User: A tryptophan on a loop marks the binding site of this target, an SCP domain-containing protein from Planctomycetaceae.
The target is MTRMKLRGMVLSLFGCAVLFMGAESGTESKPLTEYKLIQQMYASATNHRARSGMFAQQLDEDLCRQAQAWANNMANRNMMYHGGGEQVVGRGYGSPEACVQGWINSPGHRMWVLGGNGRCGFGVQRSWSGQWYYAGVFR
The starting minibinder is QMTDEEIVDFYAQEYPALYKYFKKKYPDEEETRKKFLKFIKKAYELSKVNPDFFEALDEVDFDFDDDDDDDDLLAALLAA

Predicted starting complex, target first:
């Protein structure tokens, strides 16, 4: 689907959601695990793991929140940096799949993506000036 | 750090259909740019909790009624 018509949708569904751009209600946002870009990262990582004989990790909402918060931090500063040892980060990849492949191509990152941890989470954010940042968290 | 004017130019170039919509709705160039920047700032803050936002924004056909409120447009994009 390359285009979406917005006309009918604006009138029928979602004016109230925009008004709650802070977390004024804890029930409005869908889980991060359900977003397409995060699902694409998870699917790519899981496929690489399967090719290496590794079990599928559980995509975990709390880890996604951590990874997304970190991707947001990097995008806000427009700077790539790590927050901890059980984390991978990426910058400037054109897609989730390209980023995960880049992690697989790097031994230090590969040890987490193909590691023995049972849970994973991913985050993705574009900086104000258009640079893409990615994070993965594993526990 | 990009200035507000540089940001407007960047986003207008990246999302020309969205900018054309704002130009149609607010024909005065100064107002077009001001309203567009305000919209993009709101959109960016919401993108922090909606990782798919920029992909959805790039794919949307901006065939809106001129009566639509800018916040209603933003809500529709978040629902995509």
């Amino acid at each position: 689907m390359t285009r979406m018509k917005l006309r009918g949708m604006v009138l029928s569904l979602f004016g109230c959601a925009v008004l709650f751009m802070g977390a004024e209600s804890g029930t409005e946002s869908k889980p991060l695990t359900e977003y397409k870009l995060i699902q694409q990262m998870y699917a790519s990582a899981t496929n690489h793991r399967a090719r290496s004989g590794m079990f599928a990790q559980q995509l975990d909402e709390d880890l996604c929140r951590q990874a997304q918060a970190w991707a947001n931090n990097m995008a806000n500063r427009n700077m790539m940096y790590h927050g901890g040892g059980e984390q991978v980060v990426g910058r400037g990849y054109g897609s989730p799949e390209a980023c995960v492949q880049g992690w697989i191509n790097s031994p230090g990152h590969r040890m987490w993506v193909l590691g023995g941890n049972g849970r994973c989470g991913f985050g993705v954010q574009r900086s104000w000036s258009g640079q893409w940042y990615y994070a993965g968290v594993f526990r | 750090q990009m200035t507000d004017e540089e940001i407007v130019d960047f986003y207008a170039q990246e999302y020309p259909a969205l900018y054309k919509y704002f130009k149609k709705k607010y024909p005065d160039e100064e107002e077009t740019r001001k309203k567009f920047l305000k919209f993009i700032k709101k959109a960016y803050e919401l993108s922090k909790v909606n990782p798919d936002f920029f992909e959805a924004l790039d794919e949307v056909d901006f065939d809106f009624d001129d009566d639509d409120d800018d916040d209603d447009l933003l809500a529709a994009l978040l629902a995509a």
How do they meet?

Expert: Target Trp128 lies against binder Ile7, Tyr11, Ile40, Lys41 and Tyr44, while the binder's fourth helix meets target Tyr35, Lys36 and Arg126. All structures and effects here come from comparing predictions, not from measurement. Each variant mutates the baseline, the best binder so far.

User: Identify the impact of D71F, A76W and A79W on binding strength.

Expert: Predicted strength decreases. Of these fifth-helix positions, only Ala76 steadily touches the target, at Leu6. The variant has no reliable pose, so crowding by the rings is only a guess.

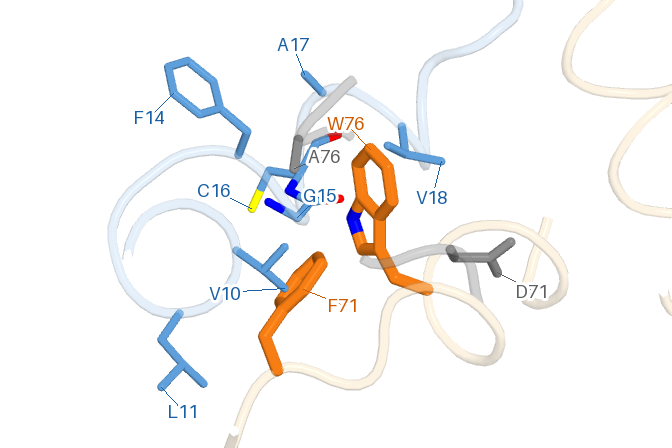
A76W and D71F overlaid on the baseline pose near target Leu11 and Phe14, with old side chains gray, new ones orange and target residues blue. These views use one predicted model apiece and draw its polar contacts as dashes; the text follows the consensus of the predictions, so the two can differ.

User: With D52L and E55Q, would the binder lose grip?

Expert: Yes, its modelled grip loosens. Binder Asp52 hydrogen-bonds to the backbone of target Lys36 and Leu37, and binder Glu55 forms a salt bridge with that lysine. The new pose is uncertain, but leucine cannot make those hydrogen bonds, and glutamine lacks the charge.

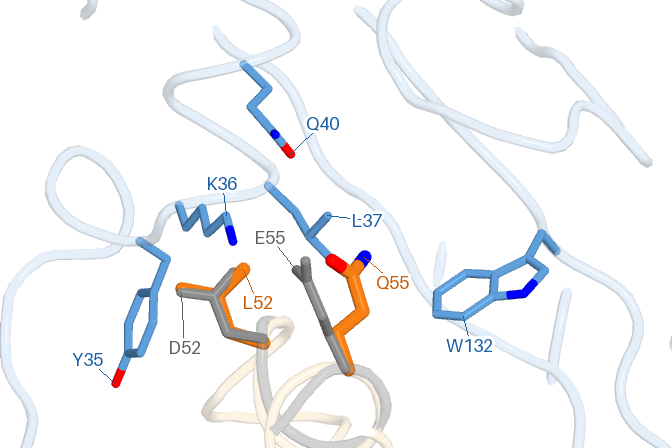
D52L and E55Q overlaid on the baseline pose near target Lys36 and Leu37.

User: Should I expect L46K, F54Y and D58S to boost binding?

Expert: No, expect a decline. Only Phe54 has steady partners, target Arg126 and Trp132. An added hydroxyl may fit poorly there, but no dependable structure shows it.

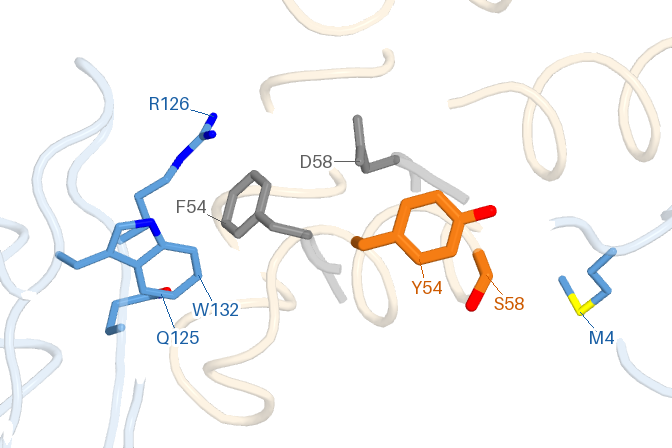
F54Y and D58S overlaid on the baseline pose near target Arg126 and Trp132.

User: Evaluate S47A, D52E, F54V and V60E against the baseline.

Expert: The variant is predicted to underperform, with no settled pose. Alanine cannot keep binder Ser47's hydrogen bond to target Gln125, glutamate may overreach the backbone that binder Asp52 holds, and valine offers less packing surface. Glu60 puts charge where the binder meets target Met4 and Leu6.

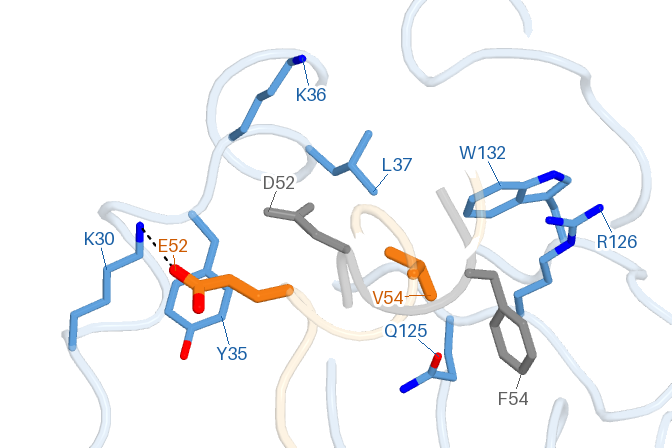
F54V and D52E with target Lys36, Arg126 and Trp132.

User: Does binding survive K42W, D52L, F54Q and D61F intact?

Expert: No, it is predicted to weaken, and placement becomes uncertain. The binder gives up Asp52's carboxylate, Phe54's ring and the Asp61 side chain beside target Arg3. Any could matter.

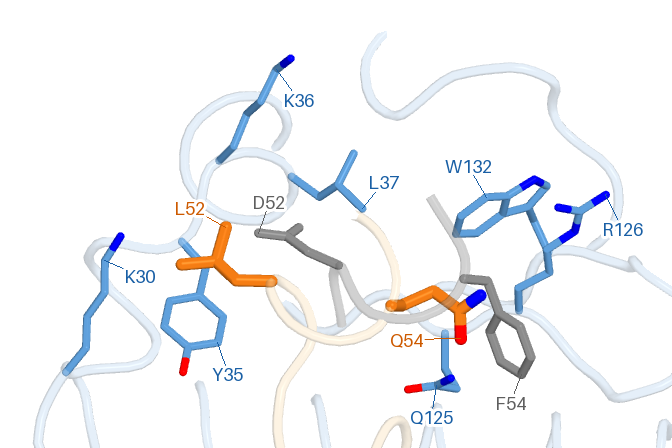
D52L and F54Q with target Tyr35, Lys36 and Arg126.

User: Do I7V, E55Q and A75V undermine what the baseline does well?

Expert: No, the variant keeps pace in the prediction, so the baseline stays. In a shifted pose, binder Val7 still meets target Trp128, and Val75 reaches target Leu19. Gln55 rests against target Lys36 and Leu37 without the salt bridge, suggesting that bridge is dispensable here.

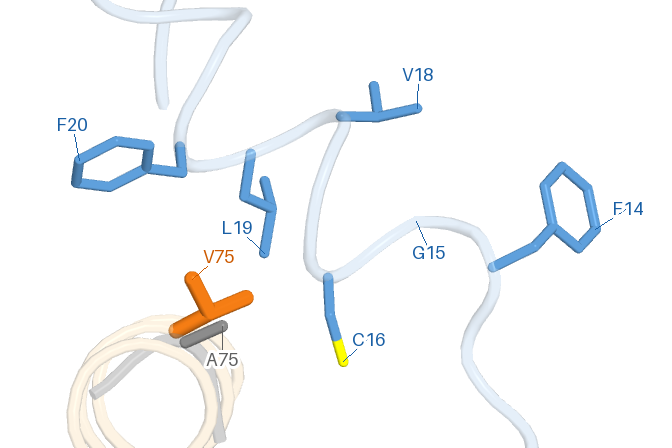
A75V with target Leu19 and Phe20.

User: What is the impact of Y11W and I40L?

Expert: Predicted binding strength increases, and both join the baseline. Binder Trp11 trades tyrosine's hydrogen bond to target Arg126 for packing, while still bonding to the backbone of target Trp128. Leu40, like isoleucine, lies against that tryptophan. The broader ring may cover this loop better, though neither mutation is tested alone.

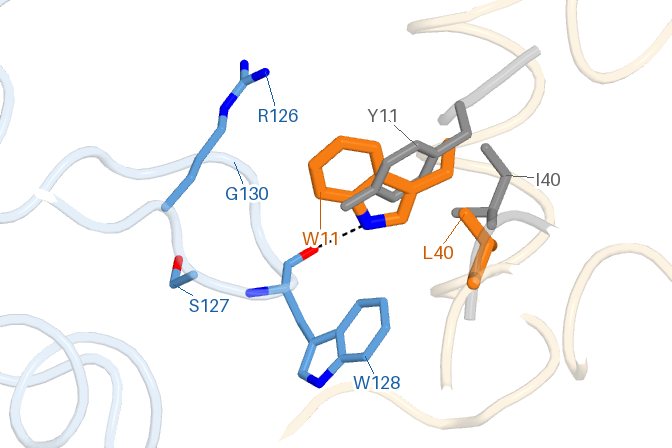
Y11W and I40L with target Arg126 and Trp128.

User: Would I7Y, S47Q, V49Y and D52L loosen the grip?

Expert: Yes, the predicted grip loosens sharply, leaving no trustworthy pose. Binder Asp52 is removed again, and larger side chains at positions 7 and 47 may crowd target Trp128 and Gln125.

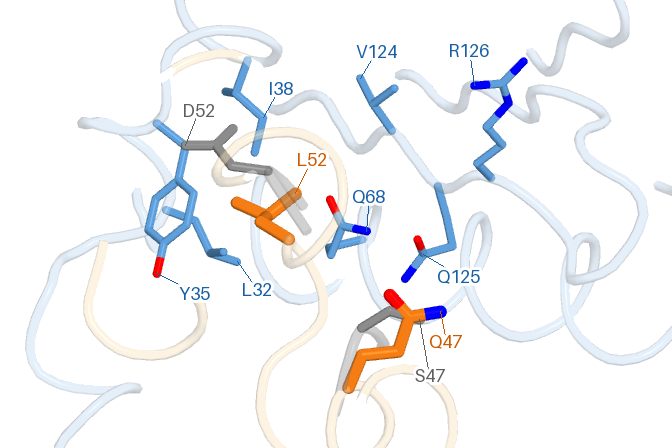
D52L and S47Q with target Tyr35 and Gln125.

User: Should I expect a boost from Y44Q, V49T, D68L and L78A?

Expert: No, a decline is predicted. Binder Tyr44 lies against target Gln125 and Trp128 and bonds to the backbone of target Arg126. Losing its ring is a plausible cause, but the variant cannot be placed reliably.

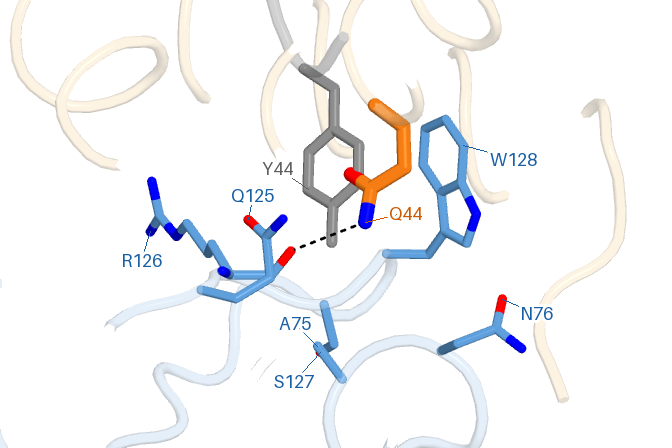
Y44Q with target Gln125, Arg126 and Trp128.

User: How does a variant with V49T, F54H and F62L compare?

Expert: It probably underperforms, judging by the prediction. Binder Val49 only grazes the target and Phe62 has no steady partner, whereas Phe54 sits against target Arg126 and Trp132. Without a clear pose, the cause stays open.

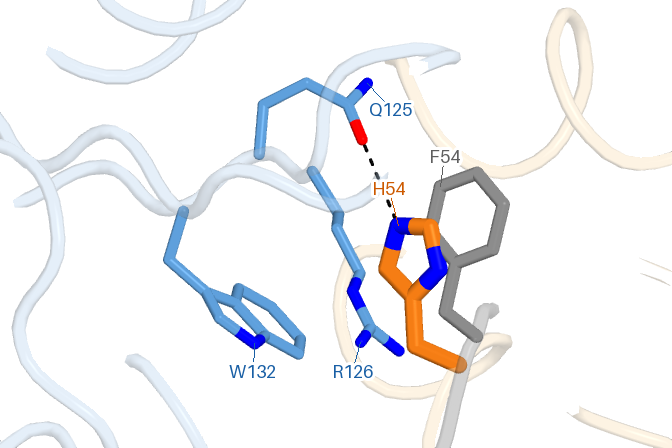
F54H with target Gln125, Arg126 and Trp132.

User: Does binding survive F10Y and V49T?

Expert: Yes, predicted binding is about the same, and the baseline stays. Binder Tyr10 keeps phenylalanine's contacts with target Ser129 and Gly130 and adds a hydrogen bond to target Arg126, while Thr49 remains peripheral. An extra hydrogen bond need not bring a gain.

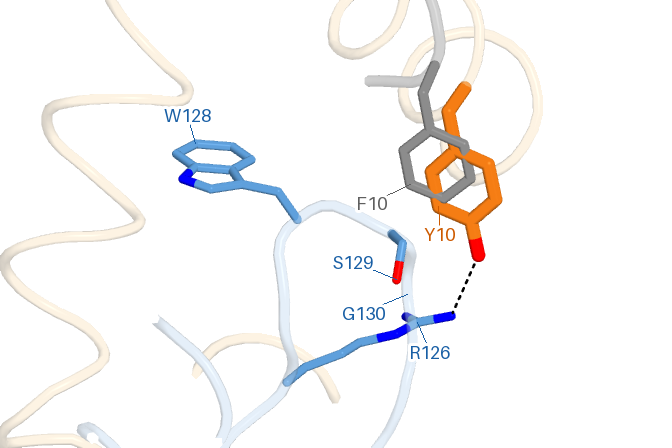
F10Y with target Arg126, Ser129 and Gly130.

User: Do F53I, F62L and L78A undermine the baseline?

Expert: No, they build on it with a large predicted gain and are carried forward. None of the new side chains steadily touches the target, and binder Leu78's contact with target Phe20 disappears. The contacts do not explain this result.

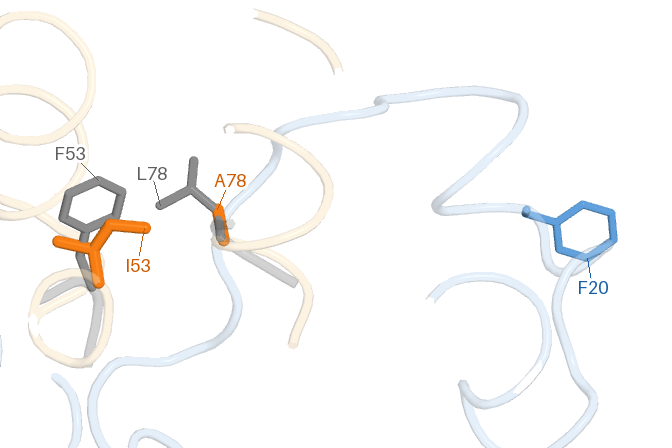
L78A and F53I with target Phe20.

User: Identify the impact of K48N and D61W.

Expert: Computed binding strength decreases greatly. Binder Asn48 keeps lysine's contacts with target Asn72 and adds a hydrogen bond to target Gln125. However, Trp61 forfeits aspartate's salt bridge to target Arg3, and binder Tyr15 loses its bond to target Arg126. These losses may outweigh the gains, which include new contacts with target Arg7.

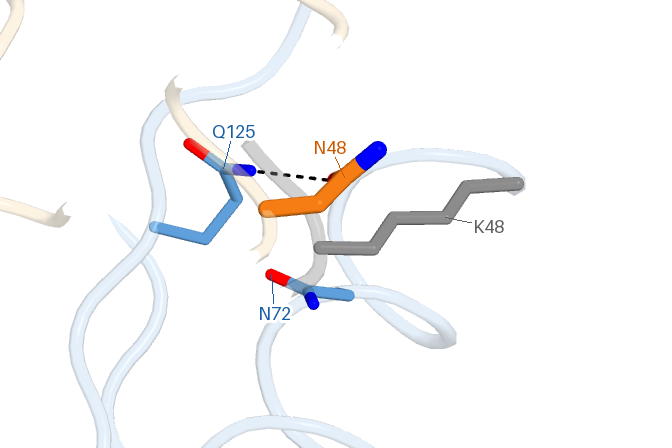
K48N with target Asn72 and Gln125.

User: With F10Y, F54H, V60K and A75S, would the binder lose grip?

Expert: No, its predicted grip tightens, and this becomes the baseline. In a shifted pose, binder His54 retains the packing against target Arg126 and Trp132, adding hydrogen bonds to target Gln125 and the Arg126 backbone. Tyr10 still covers target Ser129 and Gly130, while Lys60 and Ser75 make little or no contact. A polar ring seems to suit position 54, but F54H also appears in an earlier losing variant, so any benefit probably depends on context.

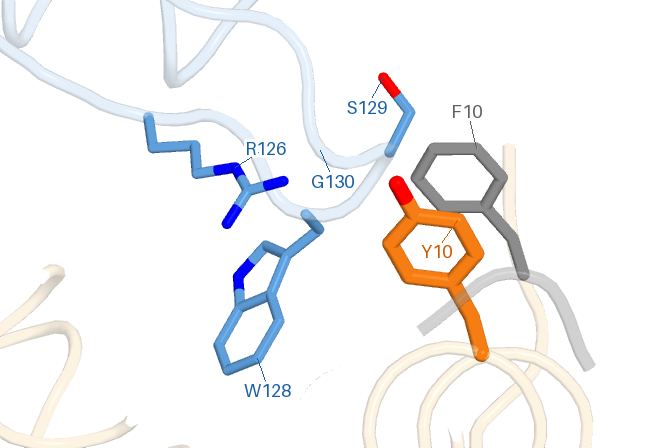
F10Y with target Trp128, Ser129 and Gly130.

User: Should I expect E45R and E55I to boost binding?

Expert: No, expect a steep decline, with no credible pose. Binder Glu45 has no steady partner, while Glu55 pairs with target Lys36. Since glutamine is tolerated at position 55 earlier, lost polarity may matter more than lost charge, though Arg45 could also be responsible.

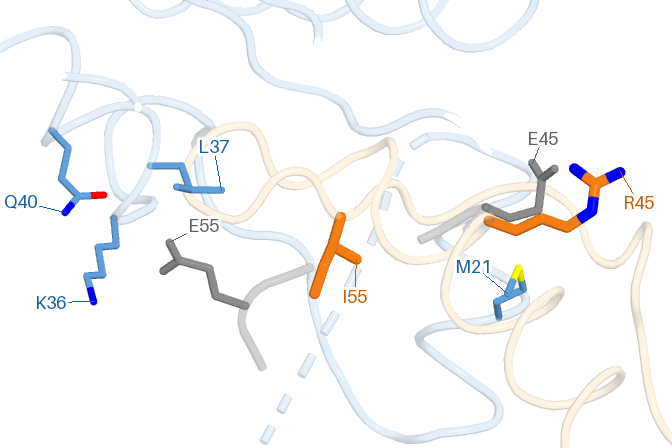
E55I and E45R overlaid on the baseline pose near target Lys36 and Leu37.

User: Evaluate Y10L, S47N and A56V against the baseline.

Expert: The variant is predicted to underperform by far, in a different pose. Binder Leu10 keeps target Ser129 but loses Gly130. Asn47 still bonds to target Gln125 and reaches target Leu11 and Phe14, and Val56 meets target Gly22. These new contacts may reflect rearrangement rather than better fit.

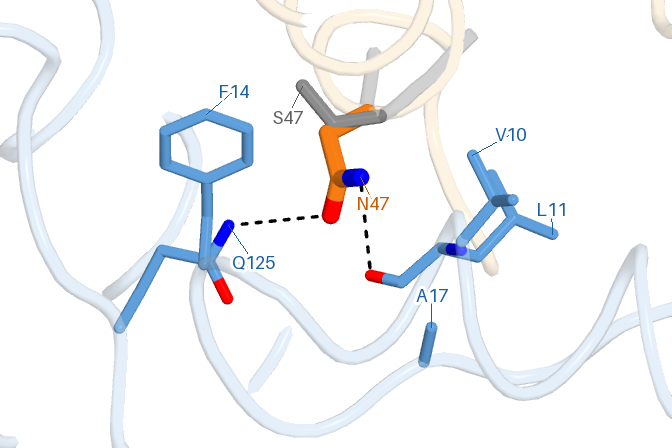
S47N near target Leu11, Phe14 and Gln125, with the old binder overlaid on the new pose.

User: Which design is best overall?

Expert: The baseline carrying F10Y, Y11W, I40L, F53I, F54H, V60K, F62L, A75S and L78A. It is predicted to bind far better than the start, with a confidently modelled interface.
Its sequence is QMTDEEIVDYWAQEYPALYKYFKKKYPDEEETRKKFLKFLKKAYELSKVNPDIHEALDEKDLDFDDDDDDDDLLSALAAA

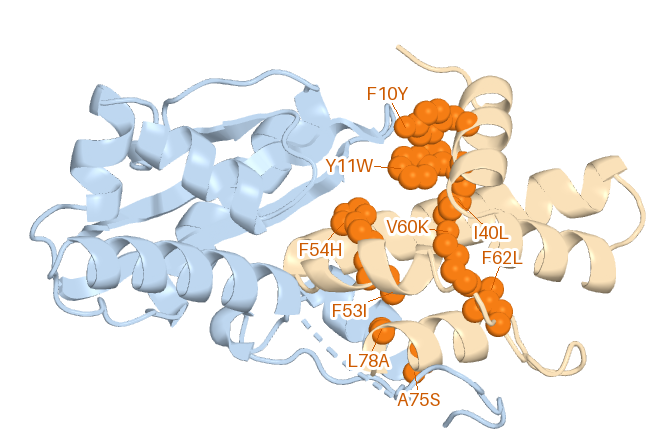
The final complex, with the target pale blue, the binder pale orange and side chains that differ from the start as orange spheres.

User: What does this target want from a binder?

Expert: The predictions favor a hydrophobic cradle for target Trp128, with aliphatic side chains at binder positions 7 and 40 and rings at 11 and 44. An aromatic residue at binder position 10 covers target Ser129 and Gly130. Target Arg126 takes a salt bridge from binder Glu14 and packing from a ring at 54, where histidine can add hydrogen bonds in a suitable background.

They also favor small, polar binder Ser47 beside target Gln125, binder Asp52 against the backbone of target Lys36 and Leu37, and glutamate or glutamine at binder position 55. Smaller side chains at binder positions 53, 62 and 78 are favored as a group.

They disfavor variants that replace binder Asp52, strip the rings from 10, 44 or 54, make 55 hydrophobic, or put bulky aromatics at 61 or along the fifth helix. Every variant combines mutations, so each single-position preference remains an inference.